Reading an Interface: Substitution Problems on a DUF4145 Domain Binder

Target, a DUF4145 domain-containing protein from Pseudomonadota: MGTTQGTTGTLSSVEPWKPKAVSIPTLVANISPSFSAISQQVEAAKSAGLDQLVGIGLRKALEFLVKDFAISGNREAADDIRSQTLSACINNYVLDENVKQCAARAAWLGNDETHYLRKWDTKDVEDLKVLVQLTTNWIDNVLLTRKYLAEMPKS
Starting design, a 70-residue minibinder: QVKFSKEMLKAAFVLLKSLYYDAKENGGPKEEAISLTMKAFREFLKKASEEQREQAKKILKELEEIMENS

The predicted pose of the binder on its target:
Amino acid sequence: MGTTQGTTGTLSSVEPWKPKAVSIPTLVANISPSFSAISQQVEAAKSAGLDQLVGIGLRKALEFLVKDFAISGNREAADDIRSQTLSACINNYVLDENVKQCAARAAWLGNDETHYLRKWDTKDVEDLKVLVQLTTNWIDNVLLTRKYLAEMPKS
Amino acid sequence: QVKFSKEMLKAAFVLLKSLYYDAKENGGPKEEAISLTMKAFREFLKKASEEQREQAKKILKELEEIMENS
Repeated sequence: MGTTQGTTGTLSSVEPWKPKAVSIPTLVANISPSFSAISQQVEAAKSAGLDQLVGIGLRKALEFLVKDFAISGNREAADDIRSQTLSACINNYVLDENVKQCAARAAWLGNDETHYLRKWDTKDVEDLKVLVQLTTNWIDNVLLTRKYLAEMPKS
Repeated sequence: QVKFSKEMLKAAFVLLKSLYYDAKENGGPKEEAISLTMKAFREFLKKASEEQREQAKKILKELEEIMENS
């Protein structure tokens, strides 16, 4: 009994090359359409071996993710959140200490001035991708918890 | 060399545009942002198949317009 959606792996090898499908948690995609959209672009660039574009895309993805998450729980502060640095948003809104350290490390890797002037190596890109995924997973858990508690019936 | 899908060609443009604006916003002179973007474009071009060169030229034209107008 399958519950999967999207493109299967049975496509012919003679078709034009196309990017791997990206799995973004539904609740995360709902609060951050920009994160979902850029993540698809990042996977496409990664499949094509365009490491500089992957690094840049992951940095933008992290910024969308953290800021849209912060806004989802603090709508009245949206303009303030948009004007903050990514580092400030991580400190203020990513409350789990382990995840905060992961997101801060990802922000540092993605915002390192030397990476603008140097080629991203494969290891840096893979590390950044893992750190963004860990942050995404935590945000999904927070959103799921909010949804469950909001929908929990009173007894 | 790889024959890119239409989705990949759009992805390359979006990410190259993002690279340009990020490099510009993070304090470099416009010339450095252009240089970095063109370097990334040339790496993309090296991976694109010969039959996709016209599509790559369209991407370059759109990037040049953005860089001139910003």

The site on the target is formed mainly by helix residues, from I38 to A48 and from Q52 to E63, with G49 and L50 in the loop between them and Y116 in another loop. It mixes greasy residues (I38, L53, I56), small alanines (A44, A48) and charged ones (K60, E63). The binder's helix 1 lies along it: M8 touches A44, A11 touches Q41, L15 and L16 meet L53, L19 meets I56, and D22 forms a salt bridge with K60. N26 and helix 2's L36 reach Y116. F44 and K47, also on helix 2, pack against L50, and K47 hydrogen-bonds to the backbone of G49. Before the helices, F4 rests on A48.

Every structure and every binding outcome here is computed; none has been measured. Each mutant is compared with the current lead, which at first is the starting design.

1. Problem: S18I + I34S swaps a polar and a greasy residue between helix 1 and helix 2. How does the mutant compare?
Solution: S18I + I34S is expected to be a weaker binder, so the lead stays. In the lead, S18 only grazes the target's K60 and I34 has no steady contact with the target. The mutant has no reliably placed interface, so the contacts don't explain the result or separate the two substitutions.

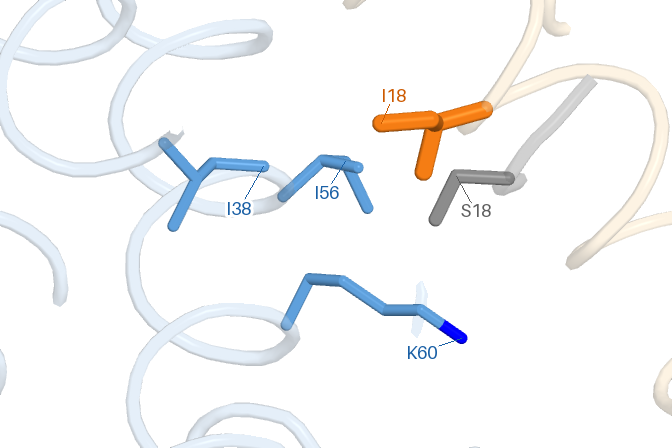
S18I beside target residues I38, I56 and K60, with the old side chain gray, the new one orange and the target blue. The close-ups each come from a single predicted structure, whose polar contacts are dashed; the discussion ignores those that don't recur across predictions.

2. Problem: L19Q + D22E changes two helix 1 positions, one from greasy to polar, the other from one acid to a longer one. What follows?
Solution: Predicted binding is weaker for L19Q + D22E, and the lead is unchanged. L19 had packed on I56, and D22 had paired with K60; neither contact can be confirmed in the mutant. E22 is still negative, so loss of charge cannot be the cause there. Which substitution matters more is unresolved.

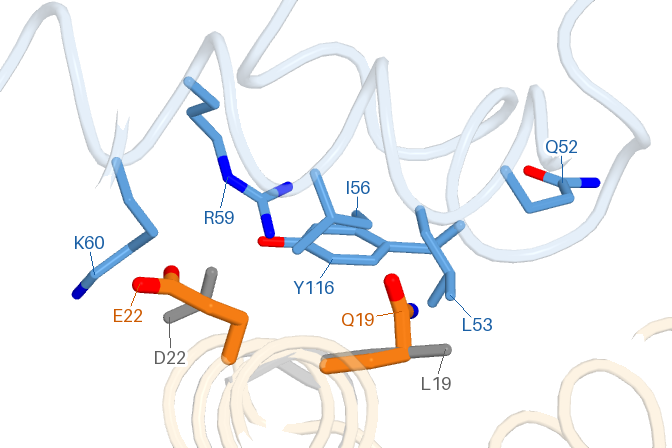
L19Q and D22E laid onto the earlier design's pose, near target residues I56, R59 and K60.

3. Problem: M8L + A11S makes two modest changes near the start of helix 1. Do they matter?
Solution: M8L + A11S is predicted to weaken binding and is not kept. M8 had packed on the target's A44 and A11 on its Q41, but the mutant's placement is too uncertain to show what replaces them. Leucine is as greasy as methionine, so lost greasiness at position 8 is an unlikely reason.

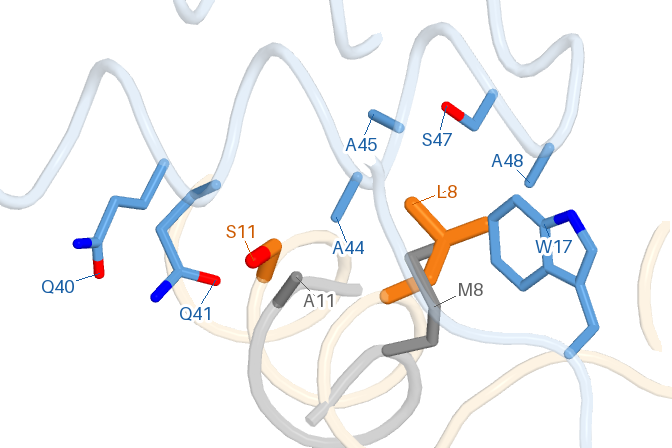
M8L and A11S laid onto the earlier design's pose, near target residues Q41, A44 and A48.

4. Problem: K3Y + L36S puts an aromatic ring in the leading loop and a small polar residue on helix 2. Better or worse?
Solution: K3Y + L36S is expected to be a weaker binder, and the lead stands. K3 had no steady partner, whereas L36 had packed on the target's Y116. Serine offers less greasy surface to that ring, which may contribute, though the two substitutions were made together and the mutant's pose is unclear.

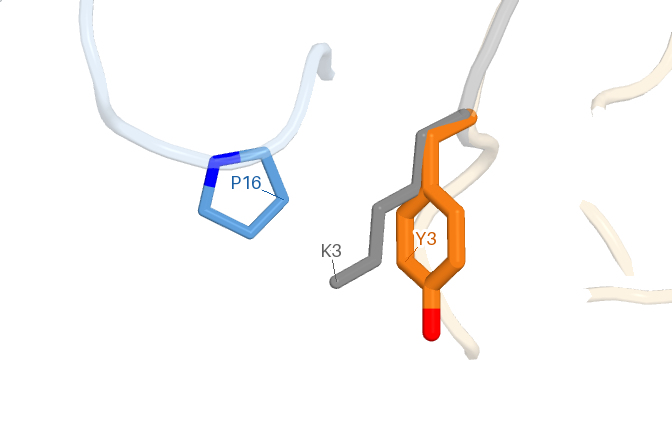
K3Y laid onto the earlier design's pose, near target residue P16.

5. Problem: M8W + K10Q + D22Y places two aromatic residues on helix 1 and removes two charges. What is the effect?
Solution: M8W + K10Q + D22Y is predicted to destabilize the complex, so it is dropped. M8 had touched A44, K10 nothing steadily, and D22 had held K60 through a salt bridge. Tyrosine carries no negative charge to replace that bridge, a likely part of the loss. No dependable contacts can be read from the mutant.

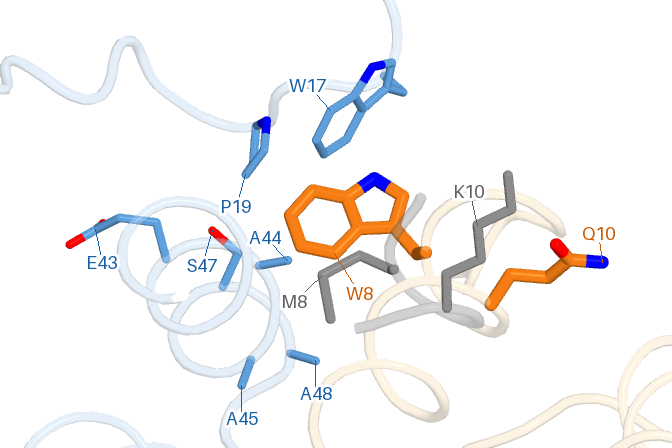
M8W and K10Q near target residues E43, A44 and A48.

6. Problem: F4V + L16D + E43Q trims a loop phenylalanine, puts an acid on helix 1 and neutralizes one on helix 2. Which way does it go?
Solution: Predicted binding is weaker with F4V + L16D + E43Q; the lead remains. F4 had packed on A48, L16 on L53, and E43 had lightly touched L50. A charged aspartate suits greasy L53 poorly, which may be the largest problem, but the trial cannot isolate it.

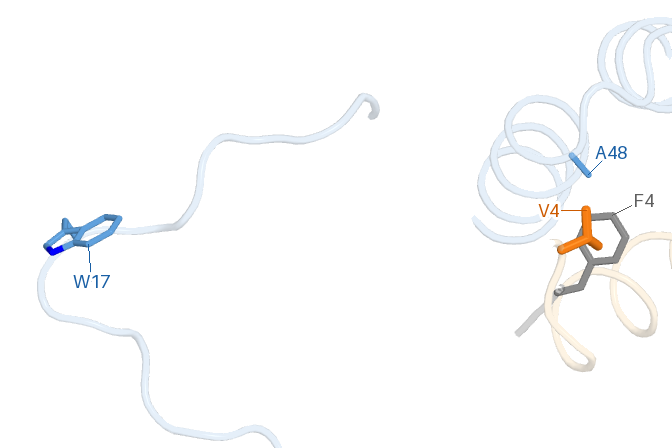
F4V near target residues W17 and A48.

7. Problem: M8Q + L19N replaces two greasy helix 1 residues with polar amides. Can the interface take it?
Solution: M8Q + L19N is expected to be a much stronger binder, and both substitutions are carried forward. Q8 hydrogen-bonds to the target's S47 and packs on A48, where M8 had packed on A44. N19 still packs on I56. Elsewhere, A11 now also meets A44, and E43 meets Q52. The new hydrogen bond plausibly helps, but the two substitutions are not tested apart.

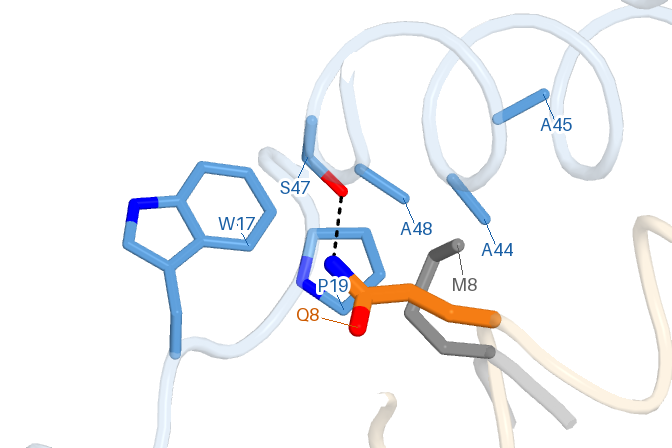
M8Q near target residues A44, S47 and A48.

8. Problem: Q8V + A11T + L36Q, made on the new lead, turns position 8 greasy, enlarges position 11 and makes position 36 polar. What happens?
Solution: Q8V + A11T + L36Q is predicted to weaken binding greatly, and the lead is kept. V8 packs on A44 and A48 but loses the hydrogen bond to S47, which a valine side chain cannot make. T11 keeps Q41 and loses A44. Q36 gains Y116, N19 hydrogen-bonds to R59, and K39 to the backbone of L117. These gains evidently do not make up the difference.

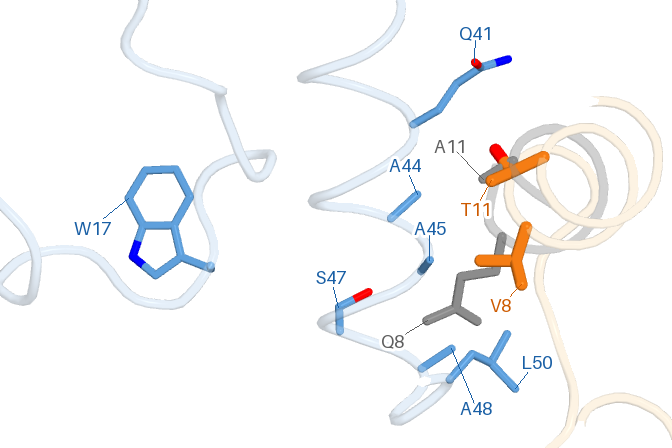
Q8V and A11T near target residues Q41, A44, S47 and A48.

9. Problem: A11R + N19S + D22A changes three helix 1 positions, adding one positive charge and removing one negative. How does it fare?
Solution: A11R + N19S + D22A is expected to be a far weaker binder; nothing is carried forward. In the lead, A11 packs on Q41 and A44, N19 on I56, and D22 sits near the like-charged E63. Removing that acid might have seemed a relief. Arginine, however, is far larger than alanine and may not fit at position 11. The mutant's own contacts are not trustworthy.

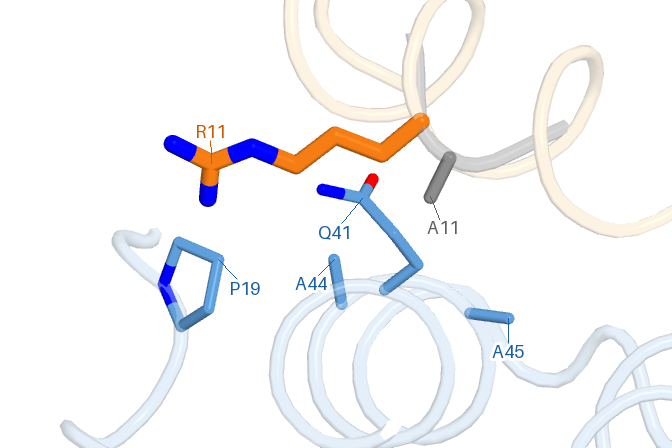
A11R laid onto the earlier design's pose, near target residues Q41, A44 and A45.

10. Problem: A12T + L15Y + E25Q adds bulk at two helix 1 positions and neutralizes a third. Does the helix still suit the site?
Solution: Predicted binding is much weaker for A12T + L15Y + E25Q, and the lead holds. L15 packs on I38, Q41 and L53, while A12 and E25 only brush L53 and K60. Tyrosine is bulkier than leucine and may crowd this spot, though its partners could share the blame.

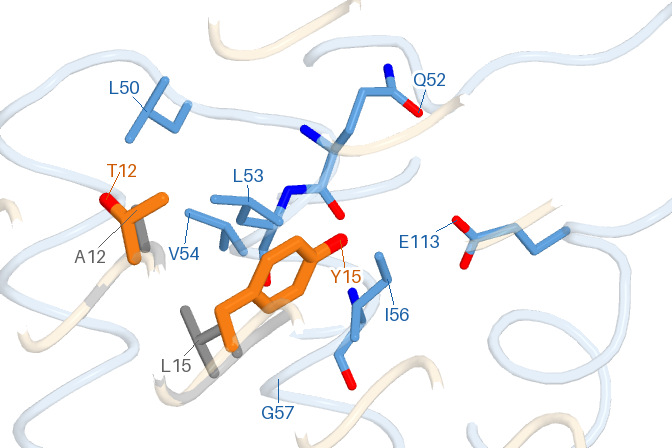
L15Y and A12T laid onto the earlier design's pose, near target residues L53, I56 and G57.

11. Problem: S5G + A11K loosens the leading loop and places a long, charged side chain on helix 1. What is the result?
Solution: S5G + A11K is predicted to destabilize the complex severely, so the lead does not change. S5 has no steady contact to lose, but A11 packs on Q41 and A44. Lysine's length and charge are a poor match for that small contact, the likelier source of trouble.

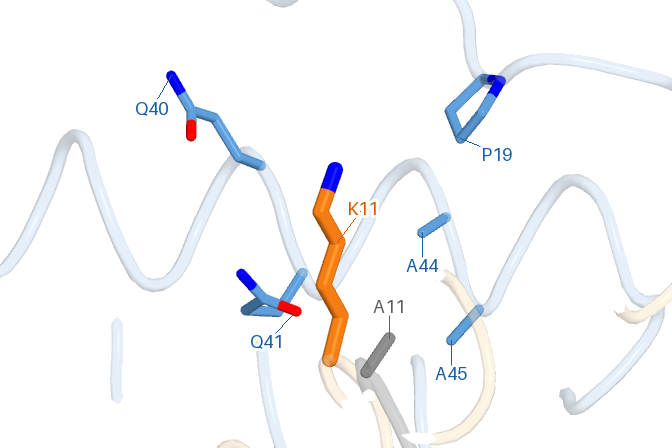
A11K laid onto the earlier design's pose, near target residues Q41, A44 and A45.

12. Problem: L15K + D22Y exchanges a greasy residue for a basic one and an acid for an aromatic one, both on helix 1. What now?
Solution: L15K + D22Y is expected to be a far weaker binder and is set aside. L15 had packed on I38, Q41 and L53, and D22 had been near E63. A positive charge among I38 and L53 is unfavorable, a reasonable but unisolated explanation.

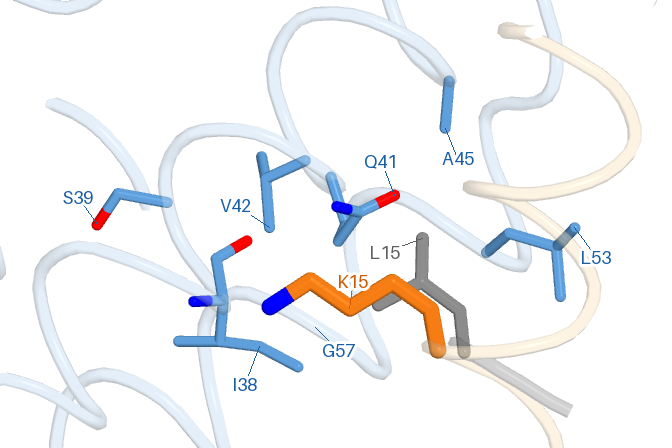
L15K laid onto the earlier design's pose, near target residues I38, Q41 and L53.

13. Problem: E25R + A40V reverses a charge on helix 1 and enlarges a small greasy residue on helix 2. Does either show at the interface?
Solution: E25R + A40V is predicted to strengthen binding, and both substitutions join the lead. R25 forms a salt bridge with the target's E63, although it also lies near like-charged K60. V40 packs on L53 and I56, where A40 had only skimmed I56. N19 also gains a hydrogen bond to R59. Valine's extra greasy surface suits its neighbors, but credit cannot be divided.

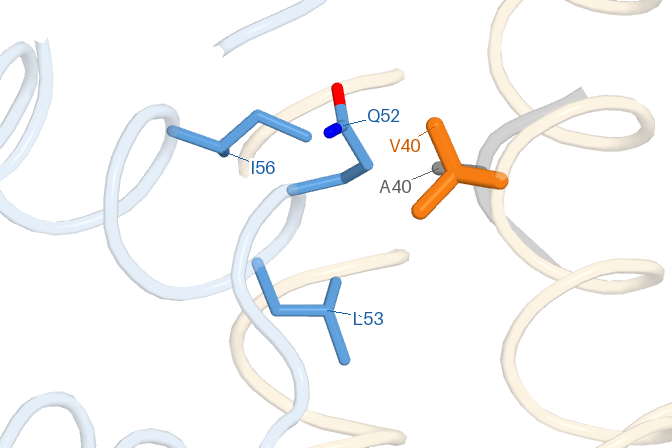
A40V near target residues Q52, L53 and I56.

14. Problem: E7A + S18I + S49A removes a charge and two hydroxyls, with S18I now in a different background. What changes?
Solution: Predicted binding is stronger with E7A + S18I + S49A, and all three are carried forward. I18 packs on I38 and K60, where S18 had only grazed K60. A7 keeps the same light touch on Q41 and A44, and position 49 has no steady contact before or after. The N19 hydrogen bond to R59 disappears. Greasy contact with I38 is the clearest gain, though not proof that S18I alone is responsible.

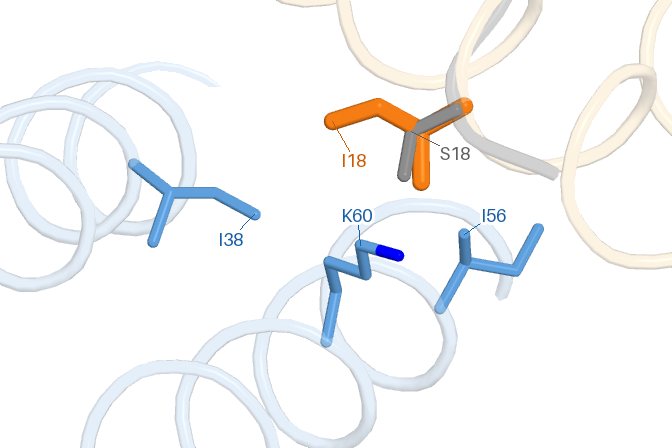
S18I near target residues I38, I56 and K60.

15. Problem: A11P + K47A places a proline within helix 1 and shortens a helix 2 side chain. How does the complex respond?
Solution: A11P + K47A is expected to be a much weaker binder, and the lead is retained. A11 packs on Q41, and K47 on G49 and L50. Proline commonly disrupts helices, which may disturb the whole surface, while alanine leaves K47's contacts with little to replace them. The mutant has no firm pose to settle the matter.

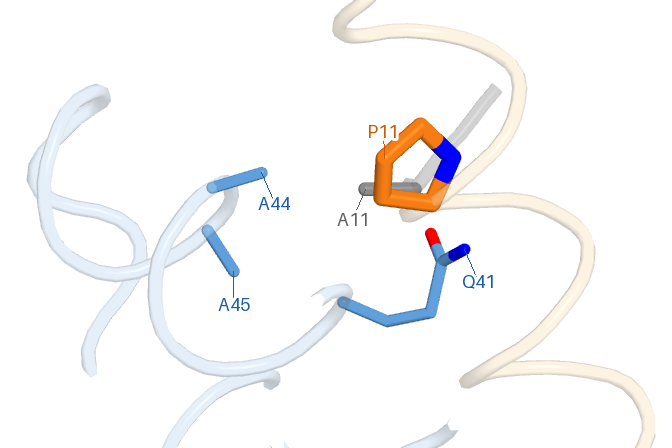
A11P near target residues Q41, A44 and A45.

16. Problem: A11G + R25Q + F44D removes a methyl group and a positive charge from helix 1, and puts an acid on helix 2. What is the outcome?
Solution: A11G + R25Q + F44D is predicted to weaken binding greatly, leaving the lead as it was. A11 had packed on Q41, R25 had bridged to E63, and F44 had packed on L50. Aspartate replaces a large greasy ring with a charge beside L50, a plausible main cost, but all three changes could contribute.

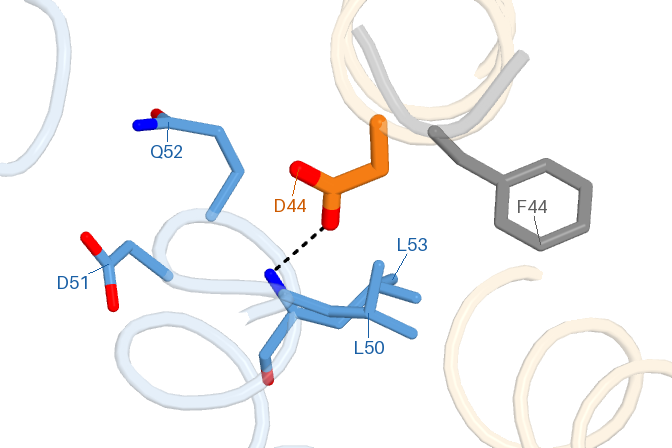
F44D near target residues L50, Q52 and L53.

The overall best is therefore the lead established in problem 14, carrying E7A, M8Q, S18I, L19N, E25R, A40V and S49A. It is predicted to bind far more strongly than the starting design.

Final design: QVKFSKAQLKAAFVLLKINYYDAKRNGGPKEEAISLTMKVFREFLKKAAEEQREQAKKILKELEEIMENS

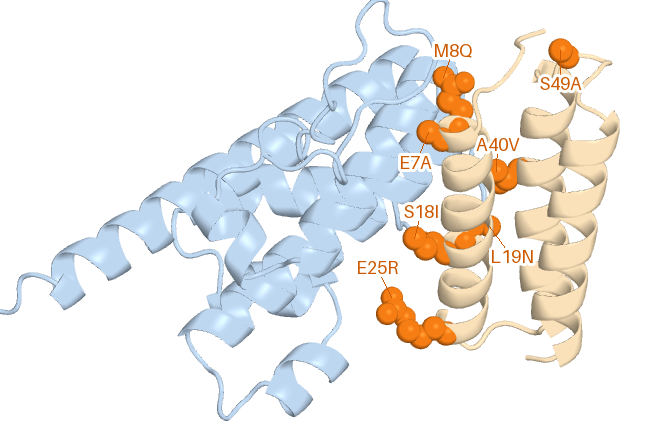
The whole final complex, with the target pale blue, the binder pale orange and the side chains that differ from the start as orange spheres.

What this target wants from a binder

The predictions favor a greasy core on helix 1, with L15 against I38 and L53, L16 against L53, and I18 against I38. Helix 2 supports it with V40 on L53 and I56, and F44 on L50. Charge at 15, 16 or 44 appears only in weaker mutants, as does the bulkier tyrosine at 15, always alongside other changes.

Position 8 favors glutamine, which reaches S47 and A48; leucine, tryptophan and valine all occur in weaker mutants. Position 19 tolerates asparagine against I56, while glutamine and serine there come with losses, so polarity alone is not the rule. Position 11 is best left as alanine: smaller, larger, polar, charged and proline replacements all accompany weaker predictions, though never alone.

Near K60 and E63, keep D22, which pairs with K60 in the final design, and R25, which pairs with E63. At the edges, F4, L36 and K47 are worth keeping for A48 and L50, Y116, and G49 and L50 respectively, though no trial isolates them. S18I is a reminder that background matters: it appears in one weaker mutant and one stronger one.